Designing a nanobody against 2-hydroxychromene-2-carboxylate isomerase

A phenylalanine at the end of a helix, with a tryptophan in the loop beside it, marks a nonpolar patch on 2-hydroxychromene-2-carboxylate isomerase from an Alphaproteobacteria bacterium. This enzyme is our target, and the binder is a nanobody. Every structure here is computed, and every effect on binding comes from how a prediction model rates the interface, with nothing measured.

Target sequence: MSDDKRYIDYYFCLNSPWVYLAQKRLEEIASNNQATIRYFPVDLREMMLRLIGHDDPPARSDLHKAYGKLEMQRWAKRYGLPLSEKPDYYPVSQKRAACMVAAADRFGWDPAPLVFALPRACWAEDRDINDWKTLTAIAEECGFPGDVLVQAAQDSAVLEEFEDNTNRALDRGVFGIPSYVLDGEIFWGQDRLEFLDFRLTEAA

Starting nanobody: EVQLVESGGGLVQAGGSLRLSCAASGSISNVRAMGWYRQAPGKQRVVVASINSGGRTIYSNSVKGRFTISRDNAKNTVYLQMNSLKPEDTAVYYCWLFLNPFNQYWGQGTQVTVSS

Predicted structure:
């Protein structure tokens, strides 16, 4: 029996509270199953434009929005993570943060600390993840040379990889974030990590 | 303790070339990156190029295509080949070695002056 490497292809955005809340659980699942996470930050607005012809957010009633907020607080409590009730800098463009993640990966560094810290900065620390000085500080808090990553994140090759990630996601049938893909099977939403874990242990 | 020894700076005409080298010595473990920063008069020190232990590189946009960073892992030495030099490349160039934000090391600096 050969030991094939198992990859979890992870499609996500850095301004998502679900990316923040679930990152440590995702890492635990991968580690427990000797699976490797491959990180693909994507442009959700571009995905929506290509899928449904516009990038306007779907309308939700005030009751549905209030339930969404309740669910974020439930999951934050379950995971033992702080969550800001009203983040100071949301909504915020995640493109610069996404390029920081892509730059770390391109430089051969594990981007996982950034994938946790960047949305945490938005959702738990009231920080502006569209600000280059803030991004420098977050990278250094994660153990990276901040000015090197900020320089790399502005490289046209990194921007091209970010755009290619979005194309790859669509080619794989990904239609929303966060999405975890294992052997072509899509798990959409952090509340589906339980099924990703089950699928990994079943396939062992 | 880590010590960095730089060489290769000097005066050169625009369009010319220089090769900087930097040897790292001492107790070197878990080096995540080496590279070069530069500081022009009255300006902040900025990154020029870096290279990780696996040979992957990052360049600032102002030097991309003209400068090449390389390393010799056996000698713990990093090189910066600087071609097509311009007067705006005039600066003190600092060798840099990075373990983490609290343990990084800088060389003494070597002057590069590019005359028009």
């Amino acid at each position: 029996m050969s030991d094939d490497k198992r990859y979890i292809d992870y499609y996500f955005c850095l301004n998502s509270p679900w990316v923040y809340l679930a990152q440590k659980r995702l890492e635990e699942i991968a580690s427990n199953n000797q699976a490797t996470i491959r990180y693909f930050p994507v442009d959700l607005r571009e995905m929506m434009l290509r899928l449904i012809g516009h990038d306007d957010p779907p309308a939700r009633s005030d009751l549905h929005k209030a339930y969404g907020k309740l669910e974020m607080q439930r999951w934050a409590k379950r995971y033992g993570l702080p969550l800001s009730e009203k983040p100071d800098y949301y909504p915020v463009s995640q493109k610069r943060a996404a390029c920081m993640v892509a730059a770390a990966d391109r430089f051969g560094w594990d981007p996982a600390p950034l994938v946790f810290a960047l949305p945490r900065a938005c959702w738990a620390e009231d920080r502006d993840i569209n600000d280059w000085k803030t991004l420098t500080a977050i990278a250094e808090e994660c153990g990276f040379p901040g000015d090197v990553l900020v320089q790399a994140a502005q490289d046209s090759a990194v921007l091209e990889e970010f755009e290619d990630n979005t194309n790859r996601a669509l080619d794989r049938g990904v239609f929303g974030i966060p999405s975890y893909v294992l052997d072509g099977e899509i798990f959409w939403g952090q509340d589906r990590l339980e099924f990703l874990d089950f699928r990994l242990t079943e396939a062992a | 303790e880590v010590q960095l020894v730089e060489s290769g700076g000097g005066l050169v005409q625009a369009g010319g070339s220089l090769r900087l080298s930097c040897a790292a010595s001492g107790s070197i473990s878990n080096v995540r990156a080496m590279g070069w920063y530069r500081q022009a008069p009255g300006k902040q020190r900025v990154v020029v190029a870096s290279i990780n232990s696996g040979g992957r590189t990052i360049y600032s946009n102002s030097v991309k295509g003209r400068f090449t960073i390389s390393r010799d892992n056996a000698k713990n030495t990093v090189y910066l080949q600087m071609n097509s030099l311009k007067p705006e490349d005039t600066a003190v160039y600092y060798c840099w070695l990075f373990l983490n934000p609290f343990n990084q090391y800088w060389g003494q600096g070597t002057q590069v002056t590019v005359s028009s």

Residues are numbered sequentially along each chain, without an antibody numbering scheme. The nanobody's first two binding loops, CDR1 and CDR2, meet the target around Phe107 and Trp109. CDR3 lies against the target loop from Gly143 to Pro145, and the framework reaches target Asp147, Gln151 and Asp155. Each mutant is made from the working design, meaning the best one so far.

1. What happens with valine in place of Arg32 and aspartate in place of Asn52? Arg32, in CDR1, rests on target Trp109 and Phe144 and hydrogen-bonds to the Gly143 backbone. Asn52, in CDR2, touches target Phe107 and bonds to its backbone. Predicted binding is greatly reduced, and the nanobody has no reliable placement. Both swaps remove side-chain hydrogen-bond donors, which may matter, but their effects cannot be separated.

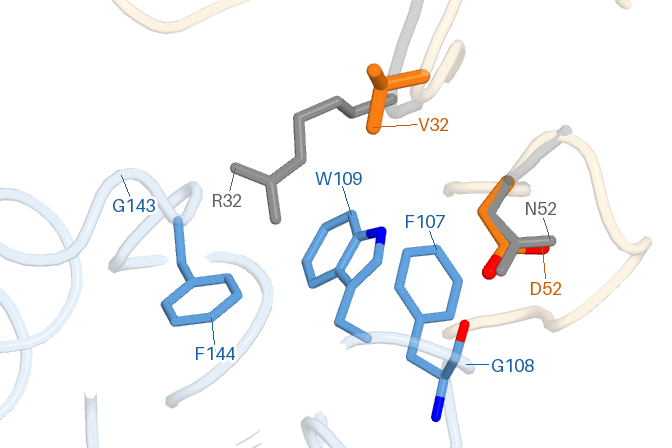
Val32 and Asp52 overlaid on the earlier pose near target Phe107, Trp109 and Gly143, with old side chains gray, new ones orange and target residues blue. Throughout, dashed lines are the polar contacts of just the one model drawn; the text goes by what most predictions agree on, which may be fewer bonds.

2. How does isoleucine fare in place of Arg56, a CDR2 residue that lies along target Arg106, Phe107 and Gly108 and hydrogen-bonds to the backbones of Asp105 and Arg106? Predicted binding is improved, and this mutant becomes the working design. Ile56 touches only target Arg106. Elsewhere, the backbone of binder Val47 gains a hydrogen bond to target Gln151, while binder Arg32 loses its bond to Gly143 and binder Pro101 leaves Glu140. Removing a positive charge beside the target's arginine may outweigh the lost bonds.

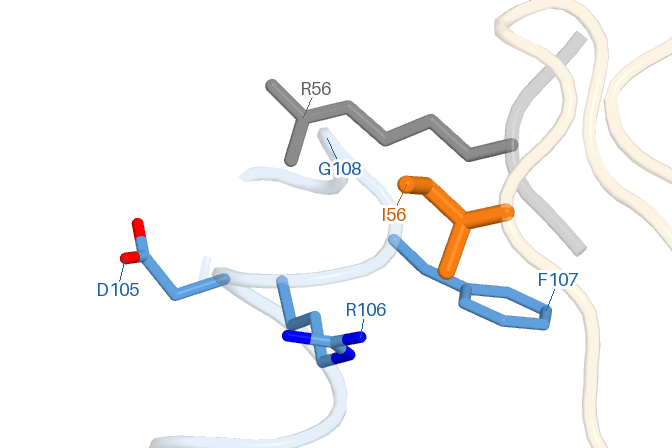
Isoleucine in place of Arg56, beside target Asp105, Arg106, Phe107 and Gly108.

3. What about alanine in place of Val31, a CDR1 residue with no lasting hold on the target? Predicted binding is essentially unchanged, and the working design keeps valine. Alanine makes no stable contact either, so trimming this side chain probably matters little to the interface.

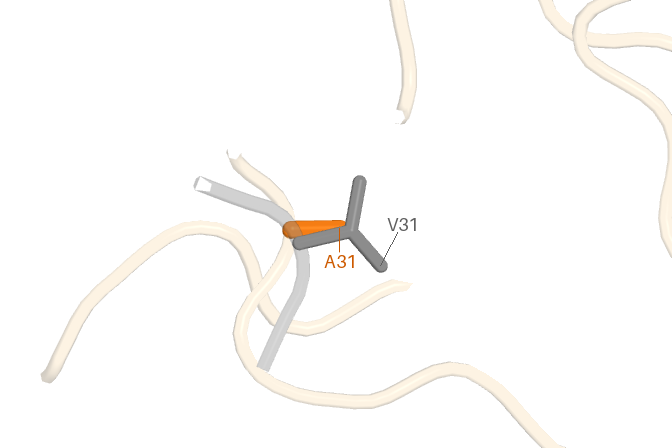
Alanine in place of Val31, with no target residue near enough to draw.

4. What does phenylalanine do in place of Ile58, which sits in CDR2 against target Phe107 and Ala152? The mutant is far inferior by the score, and the model cannot settle on a bound arrangement. Both side chains are nonpolar, so the likely problem is shape: a broad, rigid ring may not fit where isoleucine does.

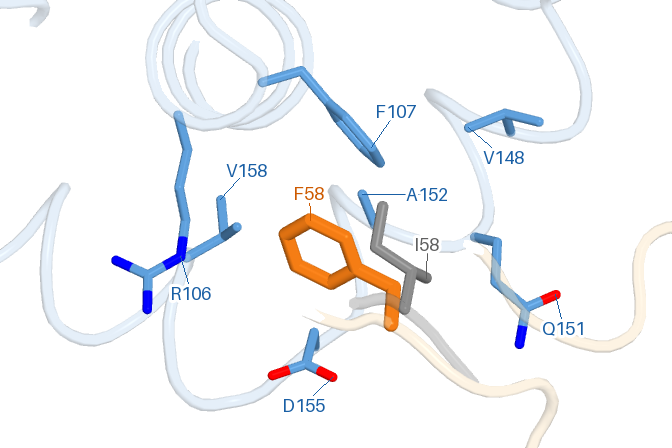
Phenylalanine in place of Ile58, near target Phe107, Val148, Gln151 and Ala152.

5. How does the interface respond to arginine in place of Asn52, the CDR2 residue that both touches target Phe107 and bonds to its backbone? The swap is predicted to be very harmful, leaving no dependable pose. Arginine can donate hydrogen bonds too, but it is probably too long to reproduce this one, and it brings positive charge toward target Arg106.

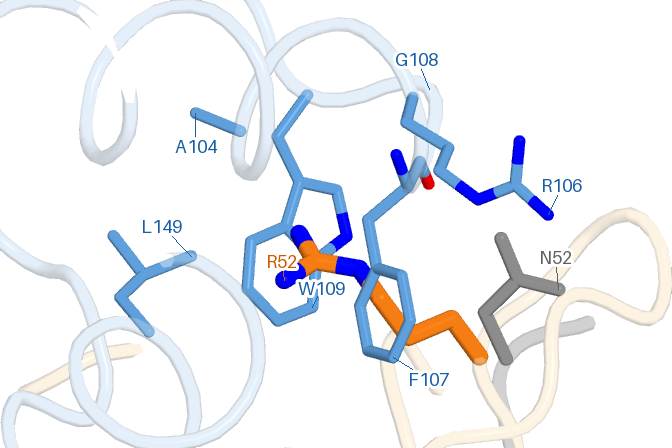
Arginine in place of Asn52, overlaid on the earlier pose near target Arg106, Phe107 and Trp109.

6. What follows from leucine in place of Ile56, proline in place of Ile58 and leucine in place of Pro101? Ile56 touches target Arg106, Ile58 meets Phe107 and Ala152, and Pro101, in CDR3, rests on Gly143. Predicted binding is sharply reduced, and the docking becomes uncertain. Proline lacks a backbone NH and could distort the strand at position 58, though any of the swaps may contribute.

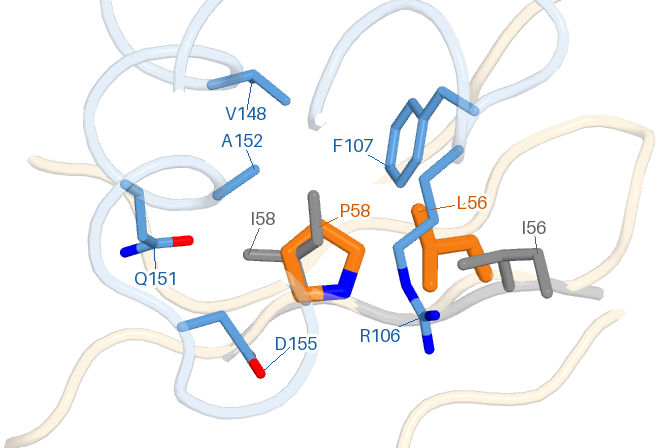
Pro58 and Leu56 overlaid on the earlier pose near target Arg106, Phe107 and Ala152.

7. How does CDR3 take histidine in place of Phe98 and asparagine in place of Pro101, where the old residues touch target Pro145 and Gly143, respectively? By the score, this mutant is far inferior. The nanobody adopts a different pose, with His98 grazing target Asp105 and Gly108, and Asn101 grazing Arg38. The more polar pair may be a poorer match for the largely nonpolar target loop.

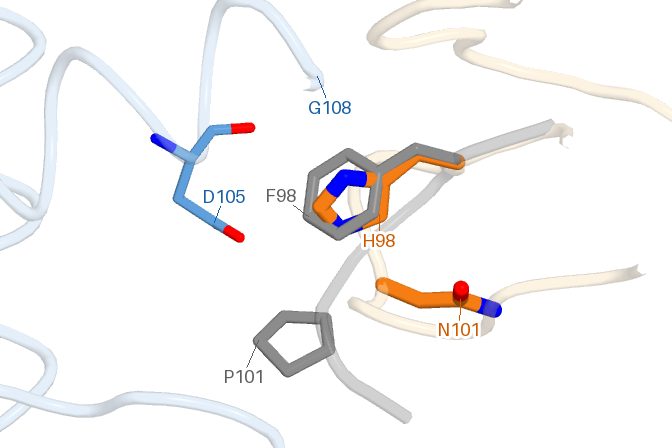
The swaps to His98 and Asn101, with the old binder overlaid on the new pose near target Asp105 and Gly108.

8. What if we put valine in place of Arg32, valine in place of Ile56 and phenylalanine in place of Trp96? The first two contact target Trp109 and Arg106, respectively, while Trp96, in CDR3, covers Pro145 and Val148. Together the swaps are predicted to be very harmful, and no trustworthy complex emerges. All three side chains shrink, so lost packing is a plausible cause.

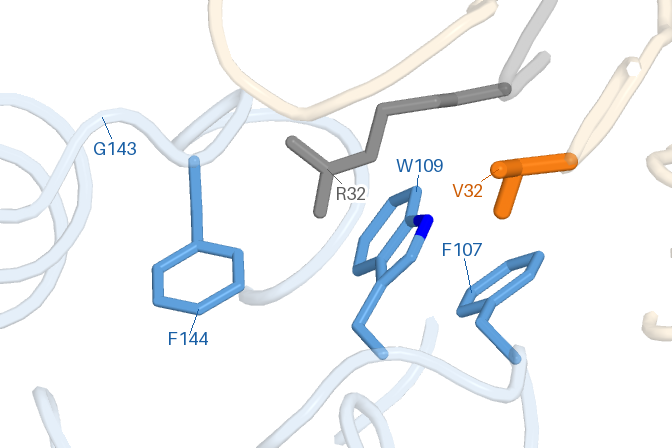
Valine in place of Arg32, near target Phe107, Trp109, Gly143 and Phe144.

9. What comes of phenylalanine in place of both Ala33, which touches target Trp109 from CDR1, and Ile56, which touches target Arg106? Predicted binding is greatly reduced, with the nanobody's position unresolved. A ring may crowd the space that alanine's methyl group occupies, although this mutant alone cannot show which swap is responsible.

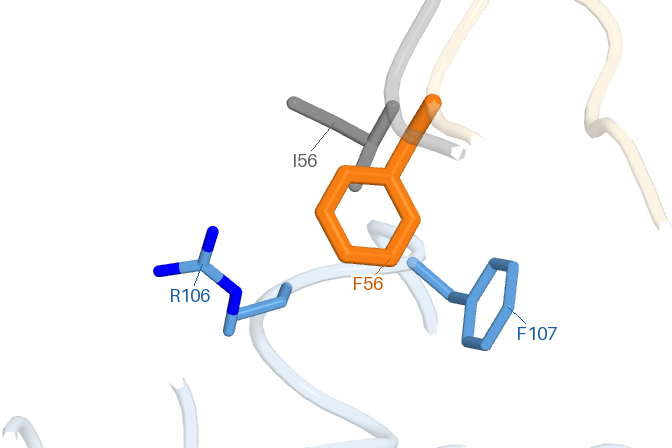
Phenylalanine in place of Ile56, beside target Arg106 and Phe107.

10. How does tyrosine perform in place of both Ile58, against target Phe107 and Ala152, and Phe98, against target Pro145? The result is far inferior by the score and has no reliable pose. Extra bulk at 58 could be enough, given the earlier result with phenylalanine there, so we learn little about the added hydroxyl at 98.

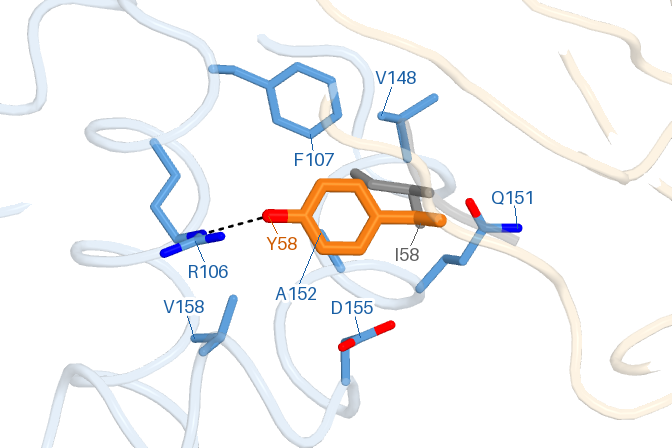
Tyrosine in place of Ile58, near target Phe107, Gln151, Ala152 and Asp155.

11. What is the effect of asparagine in place of Gly54, arginine in place of Phe98 and glutamate in place of Leu99? Phe98 leans on target Pro145, while Gly54 in CDR2 and Leu99 in CDR3 have no consistent partner. The combination is predicted to be very harmful, and the model finds no convincing placement. Trading a nonpolar ring for a charge beside the proline may be costly, but the other swaps could also disturb the loops.

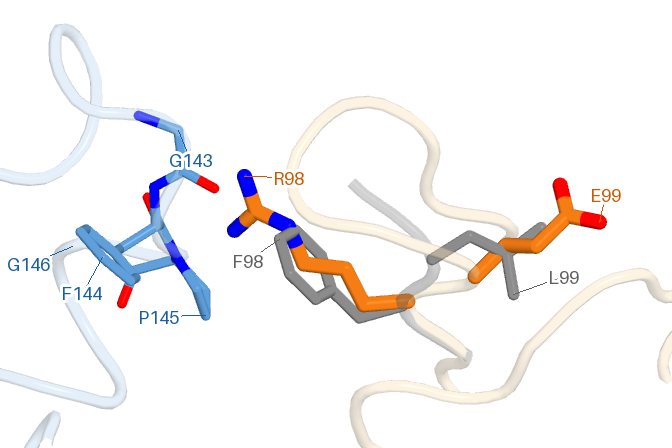
Arg98 and Glu99 overlaid on the earlier pose near target Gly143, Phe144 and Pro145.

12. What does leucine do on its own in place of Ile56, next to target Arg106? It is predicted to be harmless but brings no clear gain, so isoleucine stays. Leu56 contacts target Phe107 instead, and the bond from binder Val47 to target Gln151 disappears. This position seems tolerant of different nonpolar shapes, which points to the other swaps as the trouble in mutant 6.

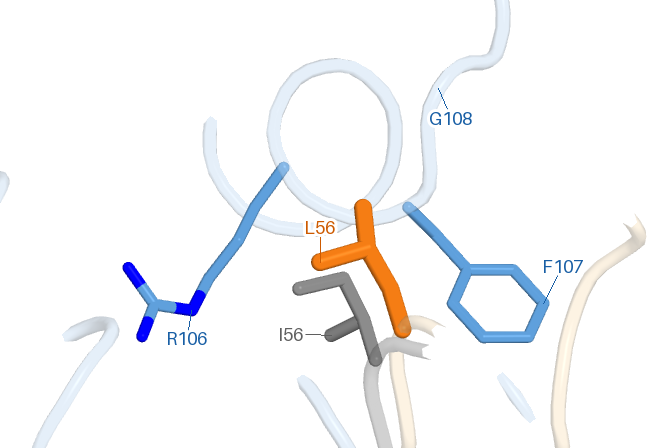
Leucine in place of Ile56, beside target Arg106, Phe107 and Gly108.

13. And asparagine in place of Ile58 with aspartate in place of Phe98, where the first meets target Phe107 and Ala152 and the second meets Pro145? Predicted binding is reduced by a wide margin, and the bound geometry is uncertain. Short polar groups are costly to strip of water and probably get little in return from these nonpolar partners.

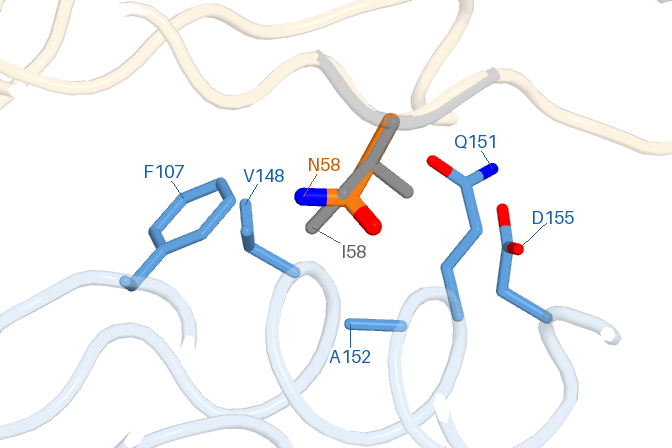
Asparagine in place of Ile58, overlaid on the earlier pose near target Phe107, Val148 and Ala152.

14. What happens with lysine in place of Arg32, which lies on target Trp109, and aspartate in place of Pro101, which lies on target Gly143? This mutant is superior by the score, and both swaps enter the working design. Lys32 keeps the tryptophan contact, Asp101 has no steady partner, and binder Phe102 now reaches Gly143. Lysine preserves a long, positive side chain beside the aromatic ring, while losing proline may let CDR3 settle differently. Either could account for the gain.

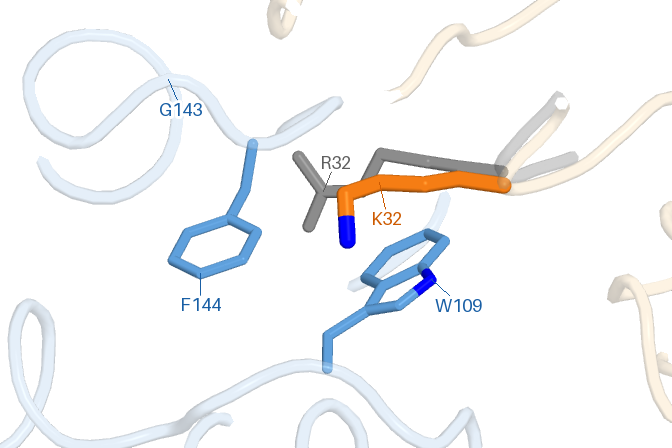
Lysine in place of Arg32, near target Trp109, Gly143 and Phe144.

15. How about serine in place of Asn30, alanine in place of Val31 and phenylalanine in place of Ile56? The two CDR1 residues make no stable contact, and Ile56 now touches target Arg106 and Phe107. Predicted binding is improved, and all three swaps are carried forward. Phe56 keeps both partners, while Ser30 and Ala31 remain unengaged. The backbone of binder Lys32 gains a hydrogen bond to target Trp109, and binder Val47 stops packing against target Gln151. The ring may cover its partners better, or CDR1 may shift favorably. Since Phe56 is accepted here, Phe33 becomes the likelier problem in mutant 9.

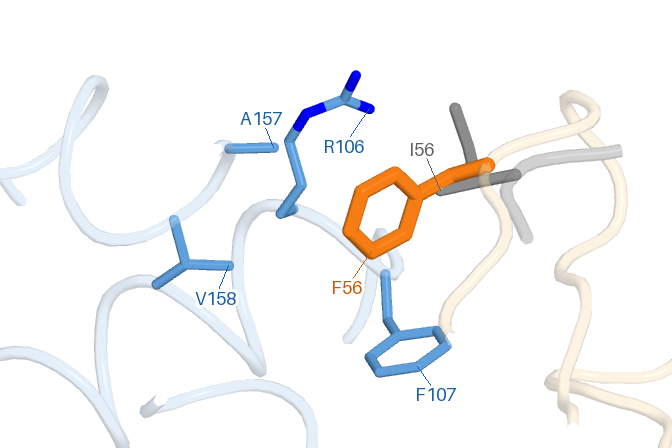
Phenylalanine in place of Ile56, near target Arg106, Phe107, Ala157 and Val158.

16. What changes with threonine in place of Ser50, a CDR2 residue that only brushes target Phe107 and Val148? The swap is predicted to be helpful and joins the working design. Thr50 sits against both residues, suggesting that its extra methyl group fills a small nonpolar gap. CDR3 also adjusts: Asp101 meets target Gly143, and Phe102 trades target Phe144 for Glu141 and Cys142.

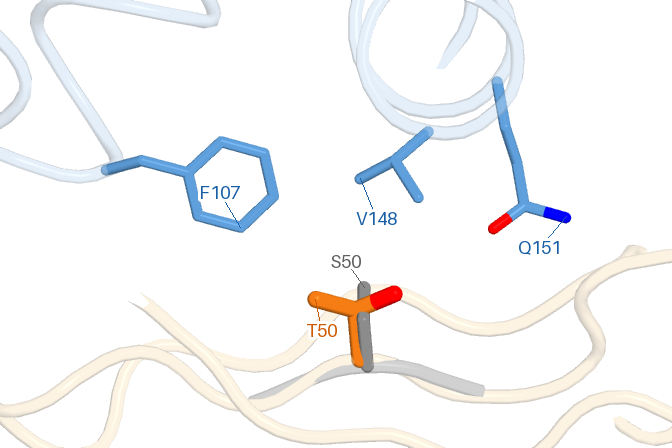
Threonine in place of Ser50, near target Phe107, Val148 and Gln151.

17. How does tyrosine compare in place of Lys32, which rests on target Trp109 and bonds to it through its own backbone? Predicted binding is reduced, so lysine stays. Tyr32 keeps both interactions and adds a hydrogen bond to the backbone of target Asp110. However, binder Asp101 leaves target Gly143, and binder Phe102 regains Phe144 but loses Glu141 and its backbone bond to Gly143. The local gain seems to come at a greater cost to CDR3.

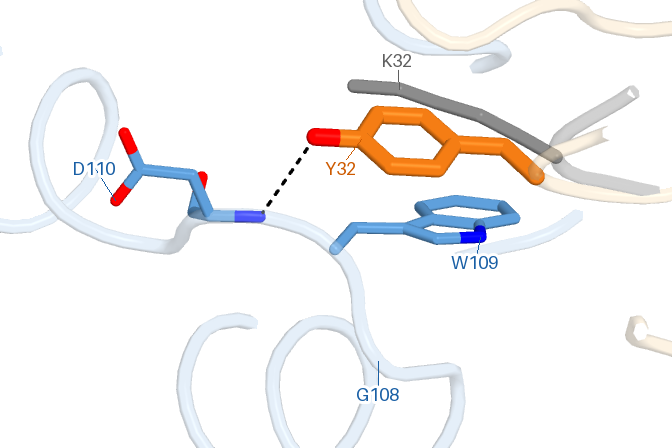
Tyrosine in place of Lys32, beside target Gly108, Trp109 and Asp110.

The best design is mutant 16, far superior to the start by the score and with a confidently predicted interface. It carries Ser30, Ala31, Lys32, Thr50, Phe56 and Asp101.

Final nanobody: EVQLVESGGGLVQAGGSLRLSCAASGSISSAKAMGWYRQAPGKQRVVVATINSGGFTIYSNSVKGRFTISRDNAKNTVYLQMNSLKPEDTAVYYCWLFLNDFNQYWGQGTQVTVSS

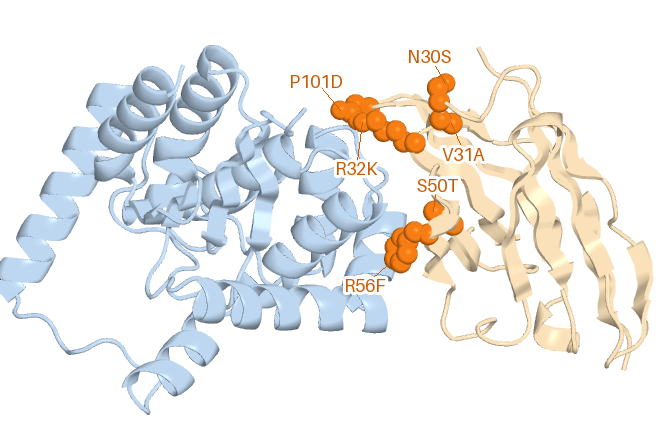
The whole final complex, with the target pale blue, the binder pale orange and side chains that differ from the start as orange spheres.

The predictions favor closely fitted side chains around target Phe107. On the binder, that means threonine at 50, asparagine at 52 for its bond to the target backbone, isoleucine at 58, and a nonpolar residue at 56, where several shapes are accepted. Against target Trp109, they favor a long, positive side chain at binder position 32 and, probably, a small one at 33.

Along the target loop, the favored design covers Pro145 with binder Trp96 and Phe98, while binder Phe102 pairs backbone to backbone with Gly143. Framework Tyr37 hydrogen-bonds to target Asp147, and framework Lys64 forms a salt bridge with target Asp155, though no mutant tests either.

Single swaps argue against arginine at 52 or 56, phenylalanine at 58 and tyrosine at 32. Combined swaps suggest, less firmly, avoiding valine at 32, bulk at 33, proline or polar residues at 58, and polar or charged residues at 98. At this site, the predictions tend to reward a snug nonpolar fit more than an additional side-chain hydrogen bond.